How does a small helical protein hold on to a surface where oily side chains lie among charges of both signs? That is the problem posed by the PpiC domain of ESS1, a peptidyl-prolyl cis-trans isomerase from Saccharomyces cerevisiae. Every structure and outcome here is computed, and none is measured.

The target: PVRVRCLHILIKHKDSRRPASHRSENITISKQDATDELKTLITRLDDDSKTNSFEALAKERSDCSSYKRGGDLGWFGRGEMQPSFEDAAFQLKVGEVSDIVESGSGVHVIKRVG

The starting 68-residue minibinder: SYEEARRLFQRILEALQAGDRRRARSLAEDFLSVTAEFNDPAFFRRLAASPGGAEVMAFIRDVRQDDF

Structure prediction before any mutation:
């Protein structure tokens, strides 16, 4: 595809480019702790309930300001996002959820919605 | 709407010119919310081409990526 629309959940850690978010002015957890926490959230996606939808989990836990939009980053093309994020996003089929993706921002899970 | 997005874009420019980066960030988050469903690259290119528009688009991109 030329452009995709994705949701994501971001968990920041002490080594994130900006270790702060609406949740905390100073994020101190390790990358491994962030990864483990994200793995736990991903297991909740397998539960077929509205409280564990991707959007609901993003609103609950994401360190990205897109949390207020259910993690929705809108439409983007290549060259617009960090390379590891872009590569993962463009490999997804619509409806598919990625493996955990690392970037300078933190650790992500990505769902393609368009 | 496109009109709402254009108004937000102008307000971001004004906030940046005033040095009010906190307000500019809040407006950029609103812009991202309004435009999430837009799949129209020409609209964004026209905004970027406007006076001061490239700087505003770069700021919005940084807000989008910093919250990554």
């Amino acid at each position: 595809p030329v452009r995709v629309r994705c949701l994501h959940i971001l968990i920041k850690h002490k080594d994130s480019r900006r270790p702060a978010s609406h949740r905390s002015e100073n994020i101190t957890i390790s990358k491994q702790d962030a990864t483990d926490e994200l793995k736990t959230l991903i297991t909740r996606l397998d539960d077929d309930s509205k409280t564990n939808s991707f959007e609901a989990l993003a609103k609950e836990r994401s360190d990205c300001s897109s949390y207020k939009r259910g993690g929705d980053l809108g439409w983007f093309g290549r060259g617009e996002m960090q390379p590891s994020f872009e590569d993962a996003a463009f490999q997804l089929k619509v409806g598919e959820v990625s493996d955990i993706v690392e970037s300078g921002s933190g650790v992500h899970v990505i769902k393609r919605v368009g | 709407s496109y009109e709402e997005a254009r108004r937000l874009f102008q307000r971001i420019l004004e906030a940046l010119q005033a040095g009010d980066r906190r307000r500019a960030r809040s407006l950029a988050e609103d812009f991202l919310s309004v435009t999430a469903e837009f799949n129209d690259p020409a609209f964004f290119r026209r905004l970027a081409a406007s006076p001061g528009g490239a700087e505003v688009m770069a700021f919005i991109r940084d807000v989008r990526q910093d919250d990554f």

Each mutant is made from the current lead, initially this starting design, and compared with it. Substituted positions always belong to the binder.

Problem: Does binding survive F to L at position 38 intact? This loop phenylalanine only grazes the target's R3 and W75.

Solution: No, it is predicted to weaken. Leucine grazes the same pair, so the local contacts do not explain the loss.

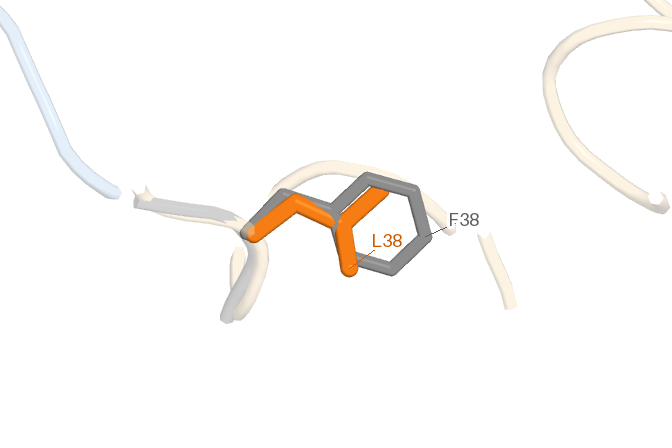
F to L at position 38, with the old side chain gray and the new one orange; target residues, blue in other close-ups, are too distant to draw. Here and below, any dashes link polar atoms that lie close in one sampled model; some don't hold up in repeat predictions, and the text doesn't count them.

Problem: How would the binder fare with E to Q at position 37 and F to Y at position 38? Both loop residues brush the target's W75, with E37 also near its R5 and F38 near its R3.

Solution: Likely worse than the current lead. Q37 gains a backbone hydrogen bond to W75, which Y38 only skims. Removing a negative charge near R5 may matter, but either substitution could be responsible.

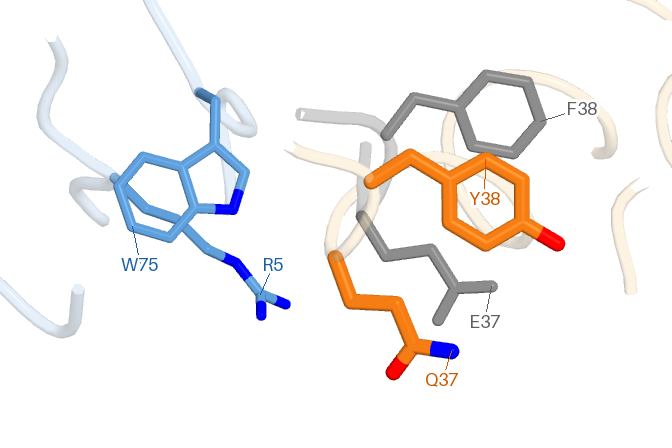
E to Q at position 37 and F to Y at position 38, with target R5 and W75.

Problem: Does A to R at position 36 hurt binding? This loop alanine scarcely reaches the target's R5, G74 and W75.

Solution: No, it is predicted to help slightly, and this mutant becomes the current lead. Arginine rests against target R69 and G74, and its backbone hydrogen-bonds to that of W75. These gains may just outweigh repulsion from R69.

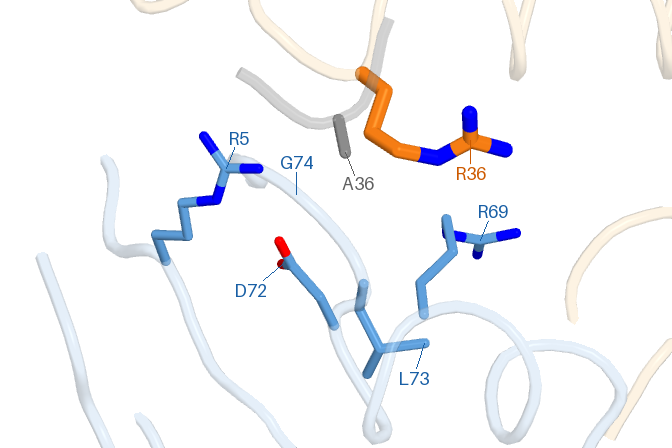
A to R at position 36, with target R5, R69 and G74.

Problem: True or false: R to I at position 36 would cost some binding. Arginine touches the target's R69, G74 and W75.

Solution: True, predicted binding falls. Isoleucine lies against target R69 and D72 without the W75 backbone bond. Its bulky branched shape may fit poorly, though the contacts leave the cause open.

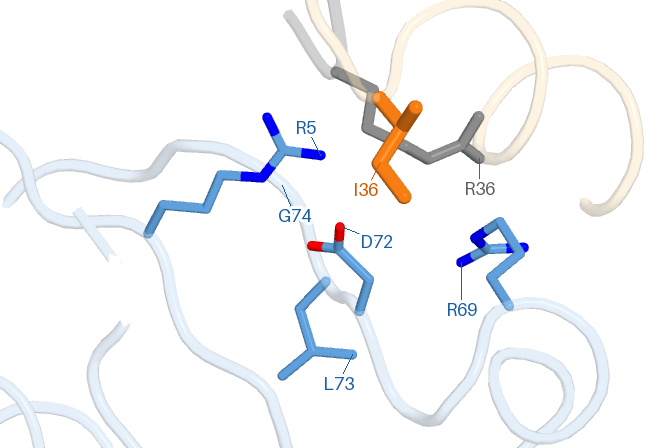
R to I at position 36, with target R69, D72 and G74.

Problem: Does binding survive R to T at position 36 and D to T at position 67? R36 leans on target R69 and G74, while D67, in the fourth helix, hydrogen-bonds to target S65.

Solution: Yes, predicted binding is about the same, and the current lead stays. T36 contacts target D72 and hydrogen-bonds to R69, perhaps offsetting the lost W75 bond. T67 rests against S65.

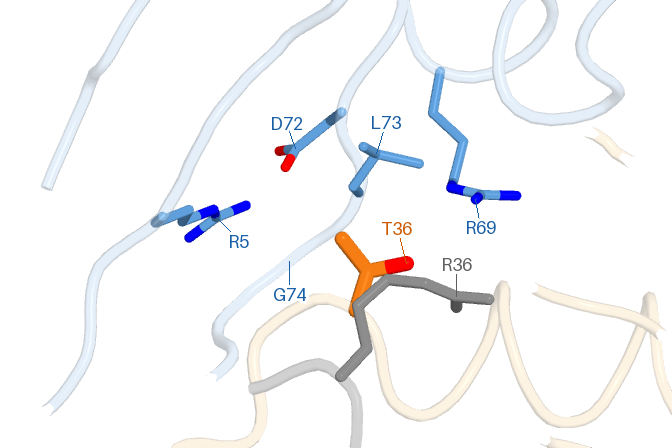
R to T at position 36, with target R69, D72 and G74.

Problem: How would the binder fare with D to E at position 66 and F to T at position 68? D66 forms a salt bridge with target R17, and the terminal F68 occupies a target pocket that includes H8, C64, L73, M81 and H108.

Solution: Likely worse. E66 pairs with target R18 instead, while T68 keeps L73 and M81 but loses H8, C64 and H108. Threonine may be too short, although neither substitution is tested alone.

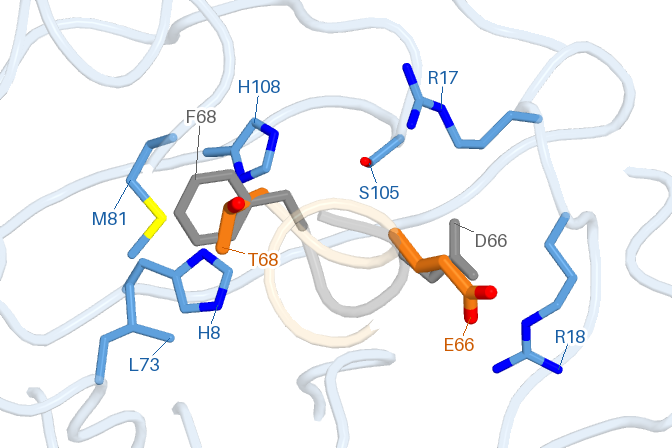
F to T at position 68 and D to E at position 66, the old binder overlaid on the new pose, with target H8, R17, R18 and M81.

Problem: Does R to D at position 36 hurt binding? Arginine sits against the target's R69 and G74.

Solution: Yes, predicted binding suffers badly. No reliable bound arrangement emerges, so repulsion from the nearby target D72 is only a guess.

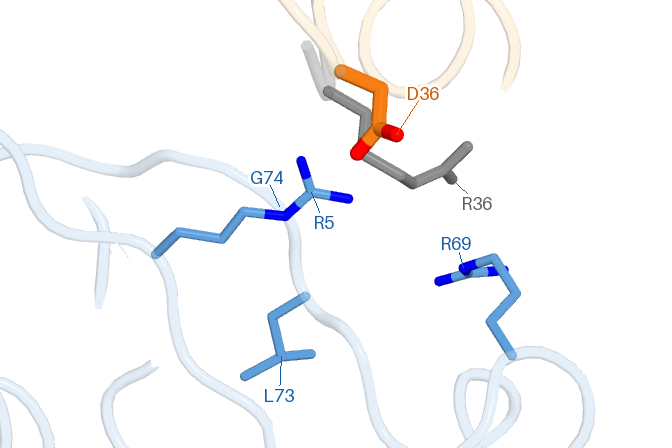
R to D at position 36, with target R5, R69 and G74.

Problem: True or false: R to Q at position 36 with P to Y at position 41 would cost some binding. R36 contacts target R69, G74 and W75, and P41, in the third helix, meets target V2 and R3.

Solution: True, and the predicted loss is large. The binder cannot be placed with confidence, leaving no contacts to show which substitution is at fault.

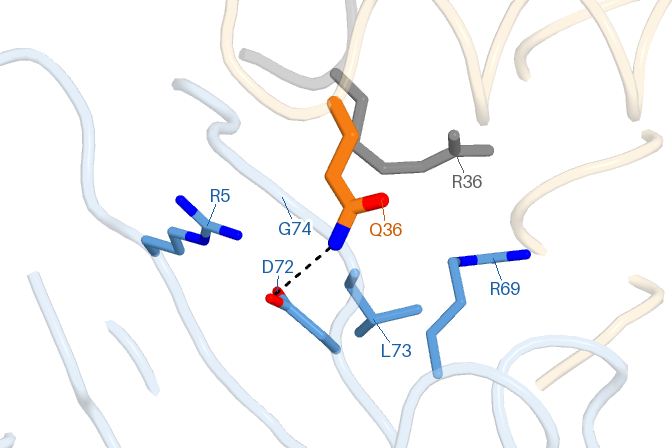
R to Q at position 36, with target R69, D72 and G74.

Problem: Does binding survive F to N at position 44 and R to S at position 61? F44, in the third helix, touches target R3. R61, in the fourth, contacts target E80 and hydrogen-bonds to the G79 backbone.

Solution: Yes, it is predicted to hold, and the current lead is kept. Neither new residue makes a lasting target contact, suggesting that the old ones contribute little.

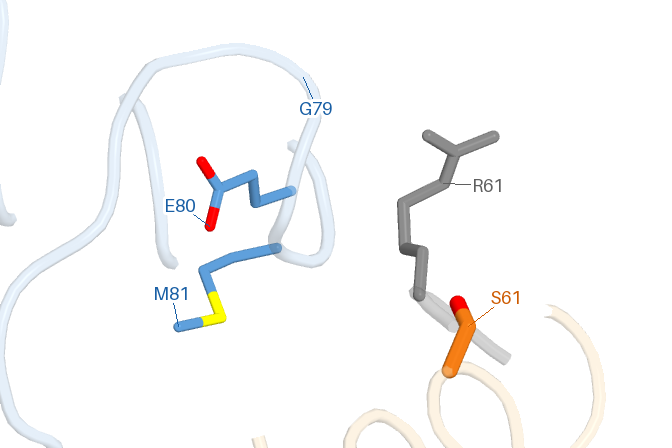
R to S at position 61, with target G79, E80 and M81.

Problem: How would the binder fare with F to E at position 38 and Q to Y at position 65? F38 grazes target R3 and W75, while Q65, in the fourth helix, hydrogen-bonds to target R17 and touches Q82.

Solution: Likely far worse. E38 forms a salt bridge with R3, and Y65 lies across target R17, M81 and Q82. However, the binder shifts and its E37 loses a salt bridge to target R5, so the new contacts may come at the expense of overall fit.

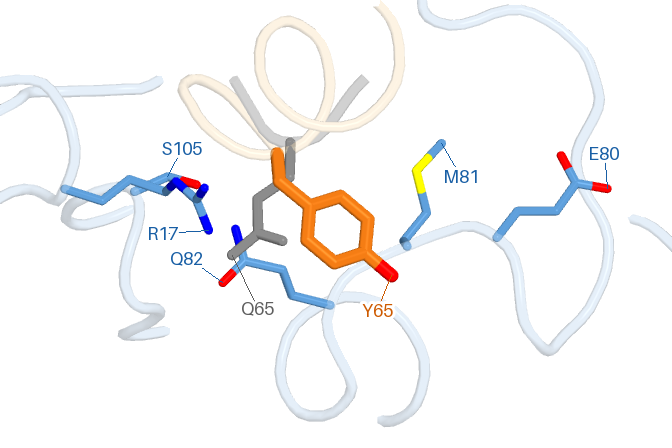
Q to Y at position 65, with target R17, M81 and Q82.

Problem: Does Q to E at position 10 with F to Q at position 68 hurt binding? Q10, in the first helix, has no stable target contact, and F68 sits among target H8, L73 and M81.

Solution: No, the pair is predicted to help and is carried forward. Q68 touches target H8, L73, M81 and F85, hydrogen-bonds to H8 and makes a backbone bond to S105. Glutamine plausibly combines reach with a polar partner for the histidine, though E10, still out of contact, could contribute through charge.

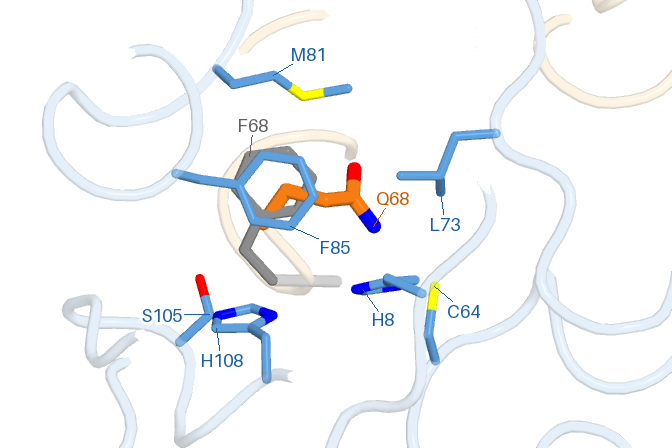
F to Q at position 68, the old binder overlaid on the new pose, with target H8, L73, M81 and F85.

Problem: True or false: Q to V at position 65 would cost some binding. Q65 now touches target M81 and Q82 and makes hydrogen bonds involving backbone atoms with E80, Q82 and S105.

Solution: False, predicted binding is retained, with no change of lead. Valine rests on target R17 and Q82 without those bonds, suggesting that they are dispensable.

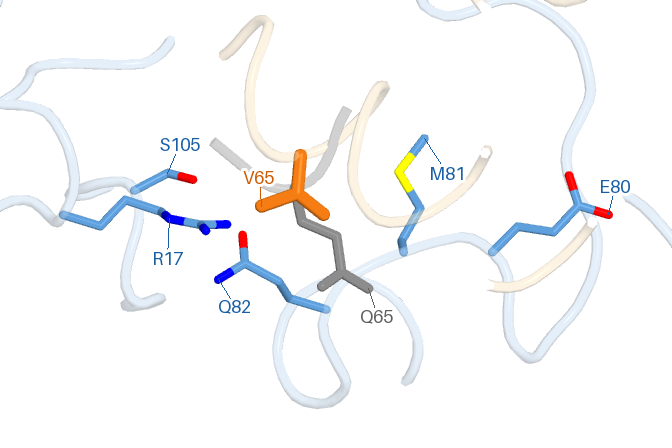
Q to V at position 65, with target R17, E80 and Q82.

Problem: Does binding survive D to W at position 62 and Q to I at position 68? D62, in the fourth helix, hardly reaches target R17, while Q68 hydrogen-bonds to target H8.

Solution: No, it is expected to weaken. W62 settles against R17, and I68 keeps the pocket packing but cannot hydrogen-bond to H8 through its side chain. That fits a preference for a polar tip, though tryptophan may share the blame.

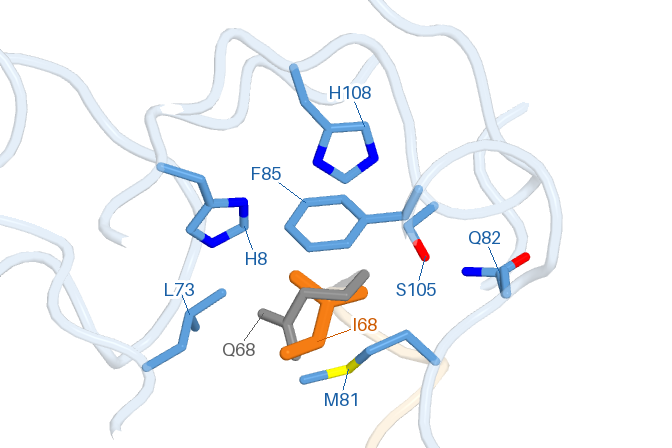
Q to I at position 68, with target H8, L73, M81 and F85.

Problem: How would the binder fare with R to V at position 36 and E to D at position 37? R36 now bonds with target D72 and W75 but lies near the positive R5 and R69. E37 only brushes R5 and W75.

Solution: Likely better, and this mutant becomes the current lead. V36 nestles against R69 and D72, and D37 forms a salt bridge with R5. Less crowding of positive charge and better pairing with R5 may both help.

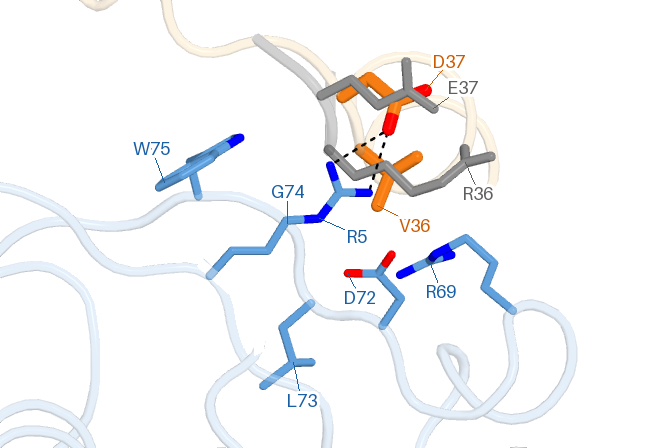
R to V at position 36 and E to D at position 37, with target R5, R69, D72 and W75.

Problem: Does E to Q at position 29 hurt binding? This second-helix glutamate lies against target S65.

Solution: Yes, predicted binding drops. Glutamine still touches S65, but binder S33 loses contact with target R69. The negative charge probably suits this arginine-rich surface even without a salt bridge.

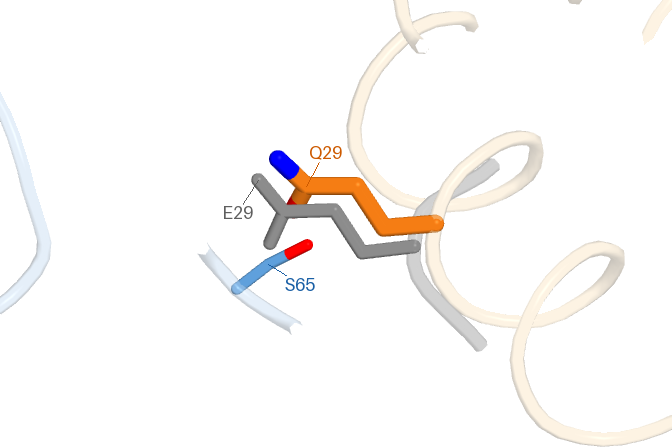
E to Q at position 29, with target S65.

Problem: True or false: V to F at position 36 with P to L at position 41 would cost some binding. V36 contacts target R69 and D72, and P41 rests on target R3.

Solution: True, much of the predicted binding goes. F36 adds contacts with target L73 and W75, but L41 only skims V2 and R3, and binder D37 loses its salt bridge. The ring's bulk or the loss of proline's rigidity may disturb the loop.

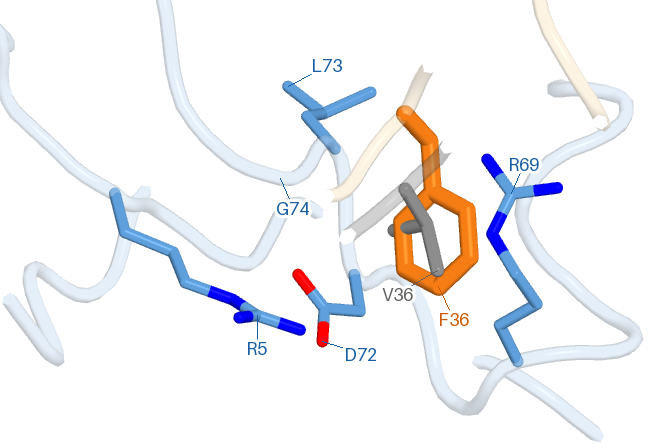
V to F at position 36, with target R69, D72 and L73.

Problem: Does binding survive V to G at position 36 and P to E at position 41? Again, valine meets target R69 and D72, and proline meets R3.

Solution: No, it weakens in the prediction. G36 trades side-chain packing for a backbone bond with target W75, and E41 forms a salt bridge with R3. Both substitutions loosen the backbone, which may cost more than these bonds repay.

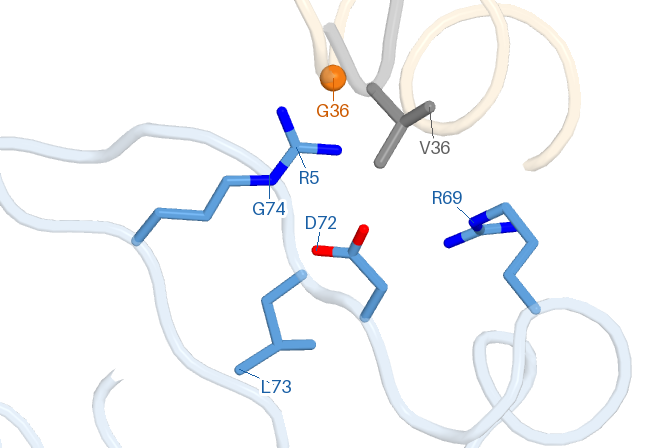
V to G at position 36, with target R69, D72 and G74.

Problem: How would the binder fare with L to F at position 32 and V to R at position 36? L32, in the second helix, grazes target R69, while V36 contacts R69 and D72.

Solution: Likely on par with the current lead, which stays. F32 also just grazes R69. R36 regains the backbone bond with target W75 but approaches the positive R5, effects that may cancel.

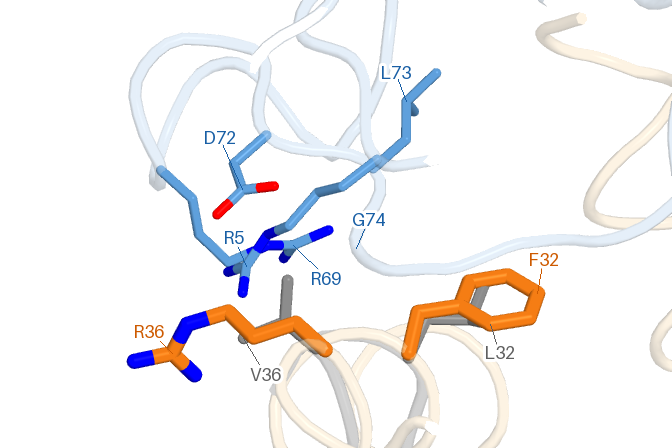
V to R at position 36 and L to F at position 32, with target R5, R69 and D72.

The best design carries E10, V36, D37 and Q68 and is predicted to bind far better than the start, with a confidently modelled interface: SYEEARRLFERILEALQAGDRRRARSLAEDFLSVTVDFNDPAFFRRLAASPGGAEVMAFIRDVRQDDQ

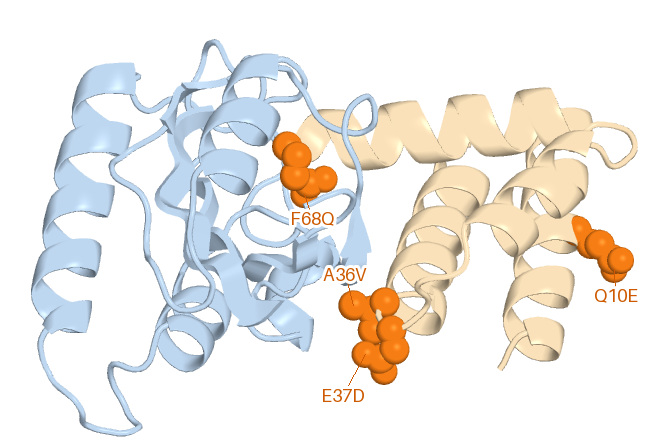
The final complex, target pale blue and binder pale orange, with side chains that differ from the start as orange spheres.

The predictions favor a binder that holds two patches. At its C-terminus, glutamine at 68 appears to suit the pocket, reaching target L73, M81 and F85 while hydrogen-bonding to H8. Beside it, binder R64, D66 and D67 pair with target E80, R17 and K12, respectively. In the loop, the favored combination is a compact valine at 36 against target R69 and D72, with aspartate at 37 facing R5. Arginine and threonine also appear tolerated at 36, and positions 44, 61 and 65 seem forgiving.

The predictions also favor keeping the acid at 29, phenylalanine at 38 and probably proline at 41, although that proline is only ever replaced together with position 36. They argue against aspartate or isoleucine at 36 and, less certainly because the substitutions come in pairs, against glutamine, phenylalanine or glycine there and threonine or isoleucine at 68.